# Fitting a nanobody to XisI

A tyrosine on a helix of the XisI protein from an unclassified Limnothrix marks this binding site, which also takes in hydrophobic strand residues and loops bearing charged side chains. The binder is a 118-residue nanobody. All structures and outcomes here are computed, so read every effect on binding as a prediction.

Target sequence: MAGDVNFRQAIQTVFQRYVGLARTDRGVELIAVCDGETGNYLLMNVGWSGRDRIHSVVVHLRAIGEQIRVEWNGTDTLIDDLIELGLREEDFVPASARSPLSAIAG

Starting nanobody: QVKLEESGGGLVQAGGSLRLSCAASGSTKSIYNYGWFRQAPGKEREFVADIKSFDLLAYYADSVKGRFTIYRDNYKNTVYLQMNSLKPEDTAVYYCNAIRSRDGEDYWGQGTQVTVSS

Modelled complex:
Amino acid sequence: MAGDVNFRQAIQTVFQRYVGLARTDRGVELIAVCDGETGNYLLMNVGWSGRDRIHSVVVHLRAIGEQIRVEWNGTDTLIDDLIELGLREEDFVPASARSPLSAIAG
Amino acid sequence: QVKLEESGGGLVQAGGSLRLSCAASGSTKSIYNYGWFRQAPGKEREFVADIKSFDLLAYYADSVKGRFTIYRDNYKNTVYLQMNSLKPEDTAVYYCNAIRSRDGEDYWGQGTQVTVSS
Repeated sequence: MAGDVNFRQAIQTVFQRYVGLARTDRGVELIAVCDGETGNYLLMNVGWSGRDRIHSVVVHLRAIGEQIRVEWNGTDTLIDDLIELGLREEDFVPASARSPLSAIAG
Repeated sequence: QVKLEESGGGLVQAGGSLRLSCAASGSTKSIYNYGWFRQAPGKEREFVADIKSFDLLAYYADSVKGRFTIYRDNYKNTVYLQMNSLKPEDTAVYYCNAIRSRDGEDYWGQGTQVTVSS
């Protein structure tokens, strides 16, 4: 199967859209951390709501070979938005479920 | 297309409570953000509250903080606005809003009237 569709570019595009739609003047920032060298792509809430520290992962994707492992997806929109940009549903694999410590698959 | 339908408005005494509902239908998985806006007669439509579709982070206009709460149900297709300690100045038509994730396009409901009597 040919085809490393440009996962990095698609992921960065969707993350930039989400960051652009976020309101930044409310004390909490939505930030994208895209590291193509390790294949890690994160979307995070960072900031303060009143006295409460907000520091949480909204999305964590890992590009591994020809697939994207969905380590965390807190959105309803991410996968469909990526497919719109040319990815296929079969490009995505779920994170390992509640697996034993020794059971990691790539 | 997304369709938004508000309900739950009505007449209430000052100090009372109402819960507004916004049922979303159609391509609702495309929605990034839900919000409530209001428009009193002769005034501009103003922001009340919003919530991201992907978390519980909500934002409120200063005039409603501590009195109103926006939240979504388990289906994520209905957004609520719990309005407590209502004041006459809360009287307005309340509109549900949704923002599409791919391009930021807005969708609006038809509105529901809230009237708070002194």

Numbering runs sequentially along each chain, without an antibody scheme. Each step edits the incumbent, the best nanobody so far, and is compared with it.

## Step 1

Do Asn33 to Ser and Leu56 to Met improve predicted binding? Yes, greatly, and both edits are carried forward.

Neither position, in CDR1 and CDR2 respectively, touches the target steadily before or after. Elsewhere, binder Phe47 and Tyr59 gain contact with target Arg23, and binder Ile99 with target Leu21. The benefit may be indirect, and neither edit can be credited alone.

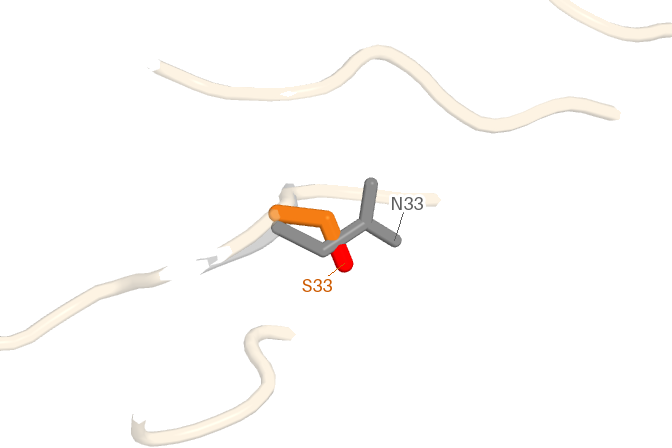
Asn33 to Ser, with no target residue near enough to draw; close-ups show old side chains gray, new ones orange and target residues blue. In every panel, a dashed line is a polar contact in that particular model; the text follows the consensus of the predictions, so the two can differ.

## Step 2

Do Lys52 to Asn, Phe54 to Tyr, Arg100 to Lys and Ser101 to Gln sacrifice binding strength? Yes, predicted strength falls sharply.

The variant has no reliable placement. In the incumbent, Lys52 meets target Ala22, Phe54 meets target Val58 and Thr75, Arg100 grazes target Leu21, and Ser101 hydrogen-bonds to target Asp81. Disturbing CDR2 and CDR3 together leaves the cause unresolved.

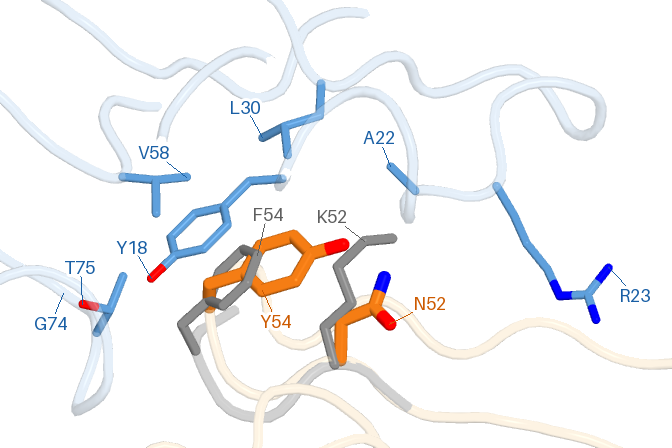
Phe54 to Tyr and Lys52 to Asn, laid onto the earlier pose near target Ala22, Arg23, Val58 and Thr75.

## Step 3

If only variants that improve binding are worth making, does Phe54 to Tyr qualify? It doesn't; predicted binding drops steeply.

The ring still rests against target Val58 and Thr75, while binder Ile99 loses target Leu21. The added hydroxyl may suit this largely nonpolar patch poorly, since burying a polar group without a partner is costly.

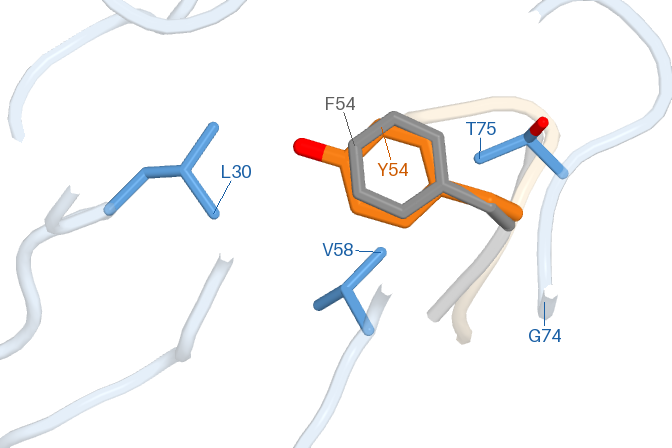
Phe54 to Tyr beside target Leu30, Val58 and Thr75.

## Step 4

Is Phe54 to Tyr together with Leu57 to Pro likely to hurt the interaction? Yes, it is predicted to hurt.

Tyr54 adds target Leu30 to its contacts, and Pro57 keeps target Ile54 but trades Asn45 for Ser49. Binder Asp50 switches its salt bridge from target Arg23 to Arg26, which also lies near the like charge of binder Lys52. The loss is milder than with tyrosine alone, so proline may partly compensate.

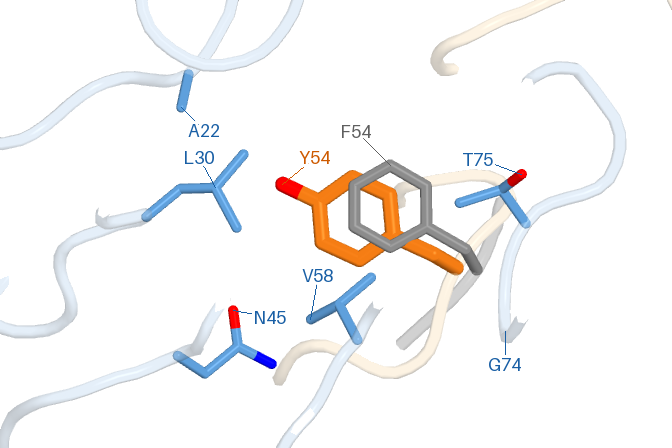
Phe54 to Tyr among target Leu30, Asn45, Val58 and Thr75.

## Step 5

Do Asp50 to Ile and Asp103 to Met represent an improvement? No, they bring a large predicted regression, with no dependable pose.

Isoleucine cannot replace the salt bridge from Asp50 to target Arg23, whereas Asp103 in CDR3 only brushes target Arg17. The lost bridge is the likelier cause, though it is not tested separately.

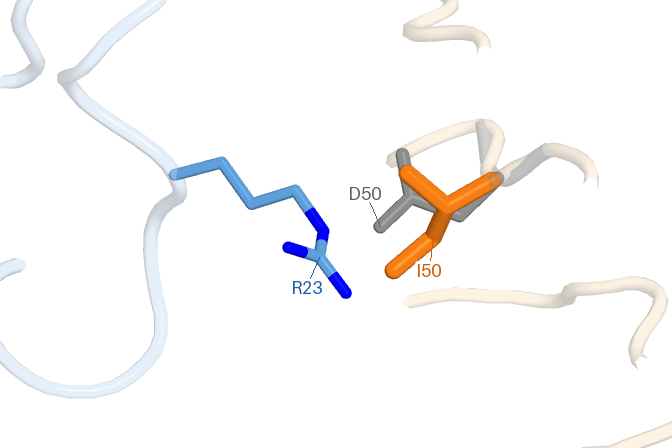
Asp50 to Ile, laid onto the earlier pose beside target Arg23.

## Step 6

Is strength sacrificed by Ile31 to Leu, Asp55 to Val, Leu57 to Pro and Tyr59 to His? Yes, much of the predicted strength is lost.

Leu31 remains peripheral. Val55 gives up the hydrogen bond to target Asn45 and meets Ala22, Pro57 moves to target Ser49, and His59 hydrogen-bonds to target Arg26 but leaves Arg23. The pose shifts and binder Tyr32 loses target Tyr18, which probably outweighs the new contacts.

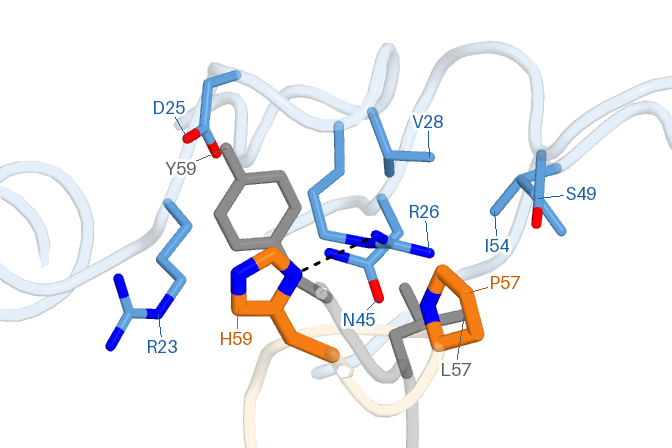
Leu57 to Pro and Tyr59 to His near target Arg23, Arg26, Asn45, Ser49 and Ile54.

## Step 7

On a budget reserved for better binders, do Lys29 to Arg and Leu57 to Pro qualify? They don't; predicted binding is about flat, and the incumbent stays.

Arg29 in CDR1 leaves target Asp76 for a salt bridge with Asp80. Pro57 only skims target Val28 and Asn45, and binder Tyr32 loses target Tyr18. Gains and losses appear to cancel.

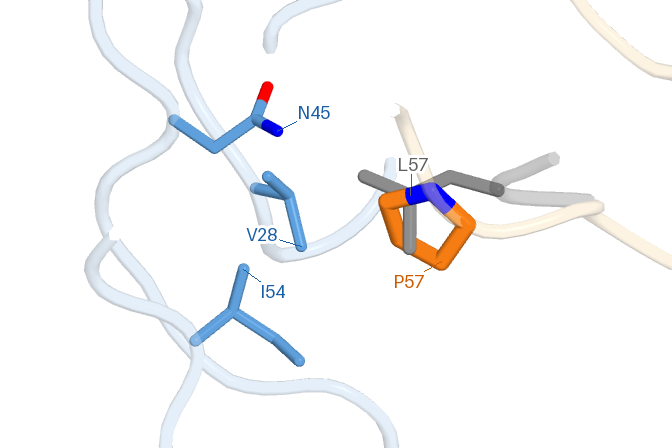
Leu57 to Pro beside target Val28, Asn45 and Ile54.

## Step 8

Would Tyr59 to Val, Ser101 to Thr, Arg102 to Gly and Gly104 to Leu harm the interaction? Yes, they are predicted to harm it badly, leaving no credible pose.

Glycine removes Arg102's salt bridge to target Glu84, and valine shortens the side chain lying against target Arg23 and Arg26. Threonine adds a branch near target Asp81, and leucine adds bulk near target Leu21. Any of these could contribute.

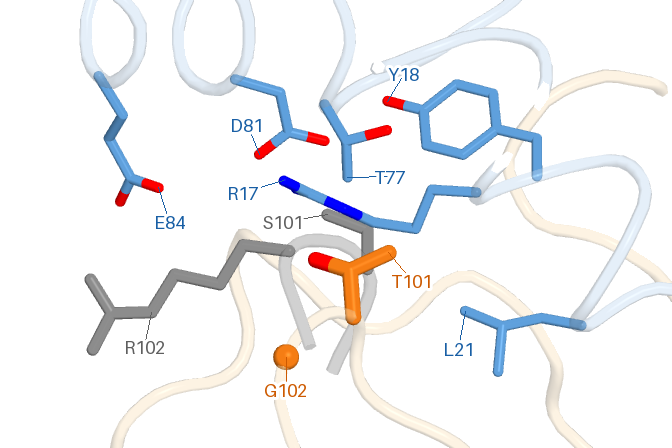
Ser101 to Thr and Arg102 to Gly near target Arg17, Tyr18, Asp81 and Glu84.

## Step 9

Does binding improve with Tyr32 to Trp, Tyr59 to Gln, Arg100 to Tyr and Gly104 to Phe? No, the prediction is far worse, and the binder finds no settled position.

Tyr32 lies against target Tyr18, Leu21 and Ala22, and binder residues 100 and 104 both graze that leucine. Placing large aromatics at all three positions may crowd the helix, while Gln59 removes the ring beside target Arg23.

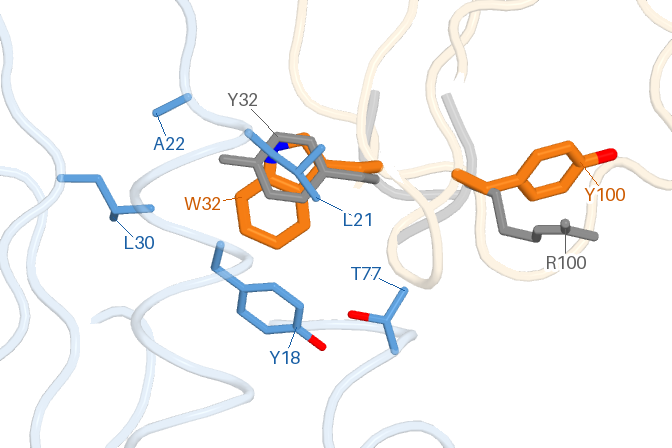
Tyr32 to Trp and Arg100 to Tyr near target Tyr18, Leu21 and Ala22.

## Step 10

Does Tyr32 to Phe sacrifice binding strength? No, predicted strength improves, and Phe32 joins the incumbent.

The hydrogen bond to the backbone of target Tyr18 disappears, but the ring keeps its contacts with Tyr18, Leu21 and Ala22. The bond may not have repaid the cost of stripping water from the hydroxyl in such hydrophobic surroundings.

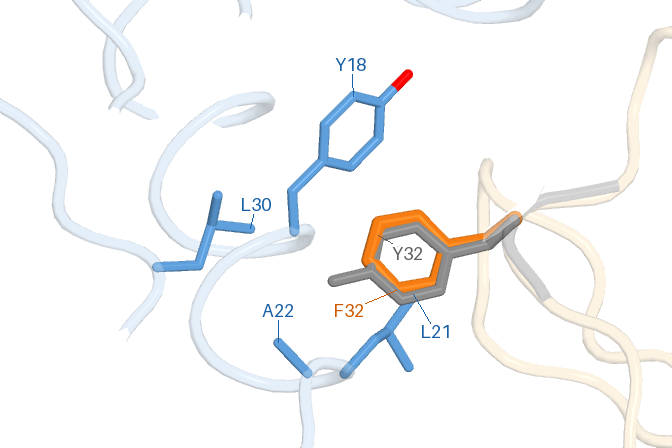
Tyr32 to Phe against target Tyr18, Leu21 and Ala22.

## Step 11

If only gains count, do Lys52 to Met, Leu57 to Ser, Ser101 to His and Arg102 to His qualify? They don't; predicted binding plunges, and no trustworthy pose emerges.

The edits remove a charge beside target Ala22, shrink a hydrophobic contact with target Ile54, and put rings where CDR3 hydrogen-bonds to target Asp81 and Arg17. Their separate effects are unknown.

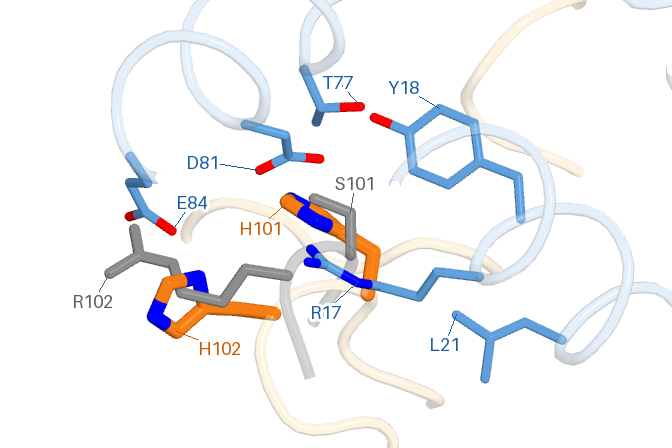
Ser101 to His and Arg102 to His near target Arg17, Tyr18, Asp81 and Glu84.

## Step 12

Are Lys29 to Arg, Ser53 to Thr, Leu57 to Pro and Asp106 to Asn likely to hurt? No, they are predicted to help, and all four are kept.

Arg29 forms a salt bridge with target Asp76, and Pro57 nestles against target Val28 and Ile54. Thr53 grazes target Gly74, while Asn106 makes no lasting contact. Binder Lys52 gains a hydrogen bond to the target Arg23 backbone, Met56 reaches target Asn45, and Asp55 now bonds to Asn45 through a backbone group.

Arg29 and Pro57 bring no gain in step 7, so the accompanying edits or the Phe32 background probably matter.

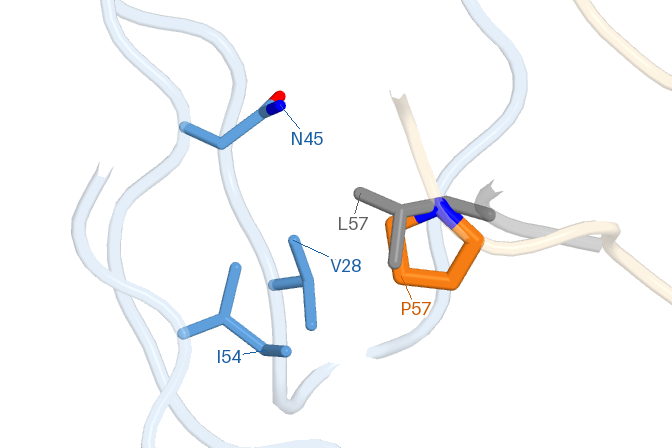
Leu57 to Pro next to target Val28, Asn45 and Ile54.

## Step 13

Does Tyr59 to Met represent an improvement? No; predicted binding is neither better nor worse, so Tyr59 stays.

Methionine covers the same stretch of target loop, Arg23, Thr24 and Asp25. A long side chain seems sufficient here, without a ring or hydroxyl.

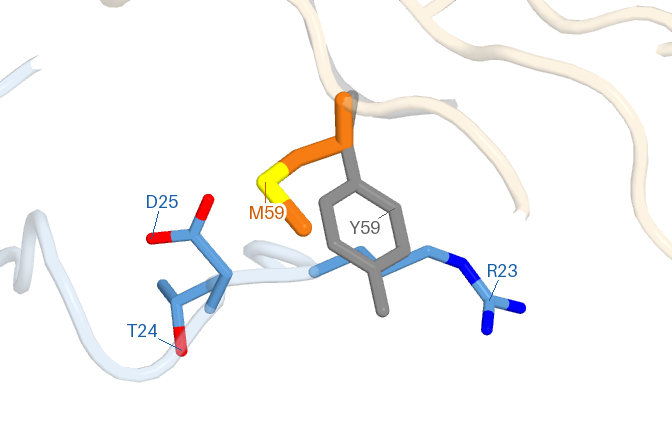
Tyr59 to Met along target Arg23, Thr24 and Asp25.

## Step 14

Do Ile31 to Gln and Met56 to Gln cost binding strength? Yes, the predicted cost is heavy, with no convincing pose.

Ile31 has only glancing contact with target Thr77, but Met56 now sits among target Ala22, Thr24, Leu30 and Asn45. A polar amide in that partly hydrophobic niche is a plausible cause, though Gln31 may contribute.

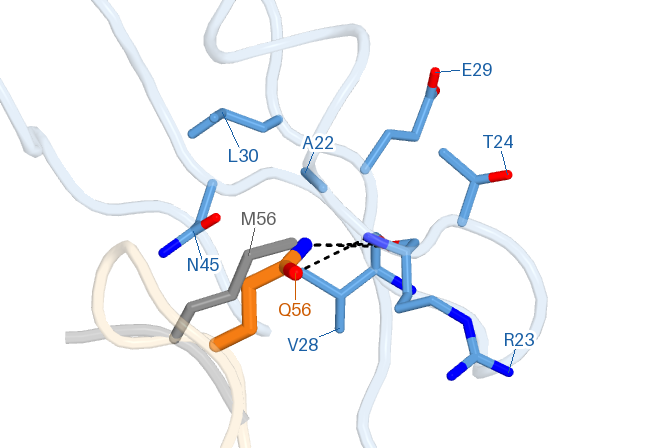
Met56 to Gln among target Ala22, Thr24, Leu30 and Asn45.

## Step 15

With funds only for improvements, do Ser101 to Tyr and Arg102 to Lys qualify? They don't; predicted binding goes far down.

Tyr101 adds contact with target Leu21 but loses the hydrogen bond to Asp81. Lys102 keeps the salt bridge to target Glu84 but loses the backbone bond to Arg17. Binder Arg29 and Lys52 also lose their polar links, suggesting that the bulky ring disturbs the wider fit.

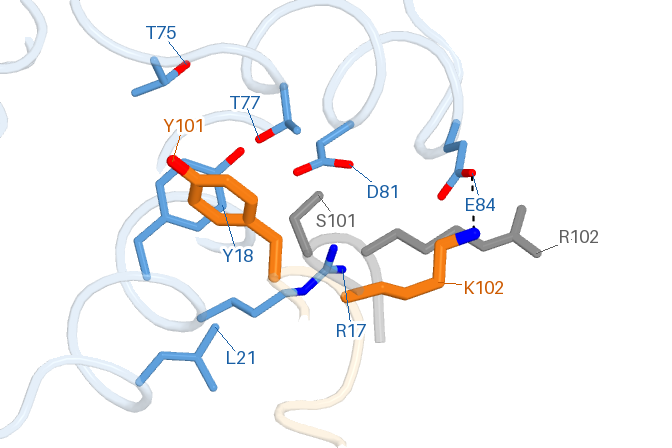
Ser101 to Tyr and Arg102 to Lys near target Arg17, Leu21, Asp81 and Glu84.

## Step 16

Is Met56 to Leu likely to hurt the interaction? No, predicted binding stays about the same, and Met56 remains.

Leucine keeps target Thr24, Leu30 and Asn45 but loses Ala22, while binder Lys65 gains a salt bridge to target Asp25. Either hydrophobic side chain seems to serve, which cautions against crediting methionine for step 1.

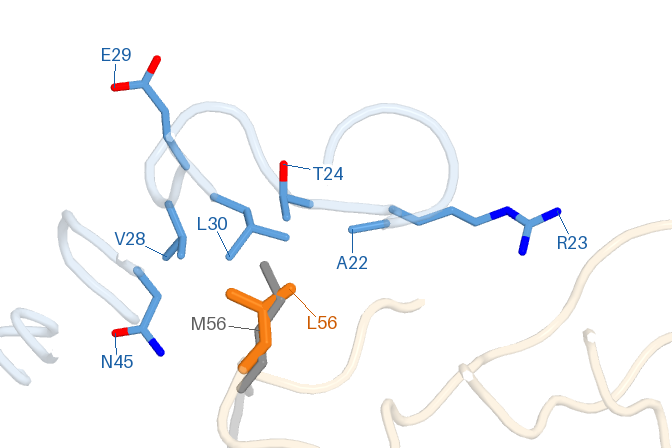
Met56 to Leu among target Ala22, Thr24, Leu30 and Asn45.

## Step 17

Does Lys52 to Gln improve binding? No, it is a large predicted regression.

Lysine lies against target Ala22 and hydrogen-bonds to the Arg23 backbone, whereas glutamine only skims that region. Binder Tyr59 also loses target Thr24. Lysine's reach and charged tip probably both matter, consistent with the losses in variants carrying Asn52 or Met52.

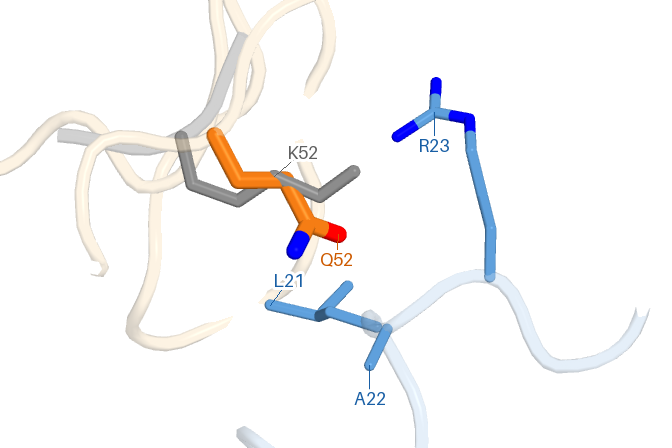
Lys52 to Gln beside target Leu21, Ala22 and Arg23.

## Step 18

Do Asp55 to Ala and Met56 to Leu sacrifice strength? No, predicted strength is preserved, and the incumbent stands.

Ala55 retains the backbone hydrogen bond to target Asn45, so the carboxylate seems dispensable in this pose. Leu56 touches target Thr24 and Asn45 but not Ala22 or Leu30, and binder Lys65 again pairs with target Asp25.

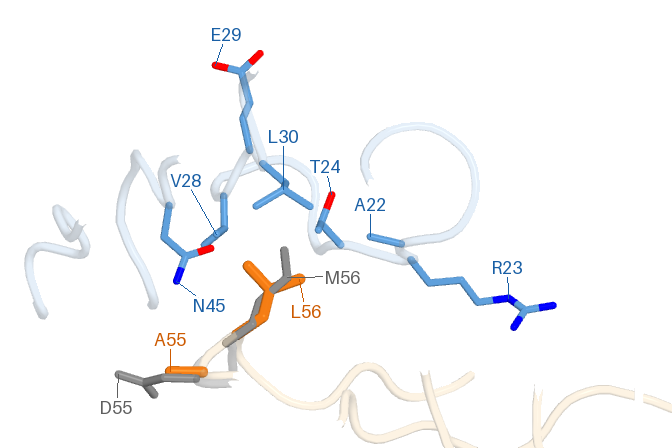
Met56 to Leu and Asp55 to Ala near target Thr24, Leu30 and Asn45.

## What this target wants

The best design comes from step 12, with a confidently modelled interface and predicted binding far better than the start. It carries Lys29 to Arg, Tyr32 to Phe, Asn33 to Ser, Ser53 to Thr, Leu56 to Met, Leu57 to Pro and Asp106 to Asn.

Final nanobody: QVKLEESGGGLVQAGGSLRLSCAASGSTRSIFSYGWFRQAPGKEREFVADIKTFDMPAYYADSVKGRFTIYRDNYKNTVYLQMNSLKPEDTAVYYCNAIRSRDGENYWGQGTQVTVSS

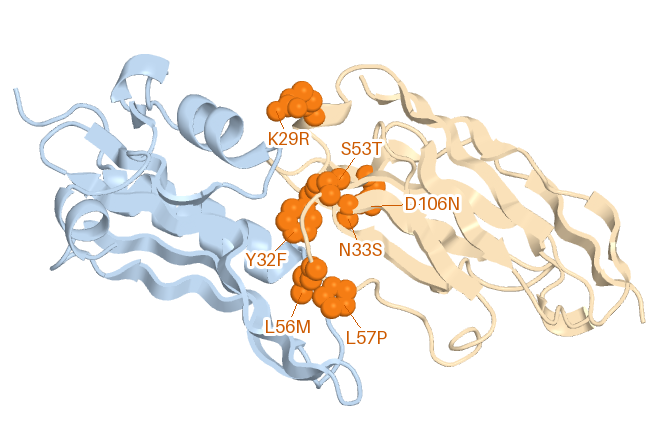
The final complex, with the target pale blue, the binder pale orange and side chains that differ from the start as orange spheres.

The predictions favor phenylalanine at binder position 32, against target Tyr18, Leu21 and Ala22, and at 54, against target Leu30, Val58 and Thr75. They also favor Lys52, reaching the target Arg23 backbone. Single edits support each of these choices.

Evidence from combined edits supports a small Ser101 beside target Asp81 and complementary charges: binder Arg29, Asp50 and Arg102 facing target Asp76, Arg23 and Glu84. Position 56 accepts methionine or leucine, 59 tyrosine or methionine, and 55 aspartate or alanine, while Pro57 depends on context.

The predictions argue against hydroxyls on the rings at 32 and 54 and against shortening Lys52. More tentatively, they discourage a polar residue at 56, loss of the charge at 50 and extra bulk where CDR3 meets the target's helices.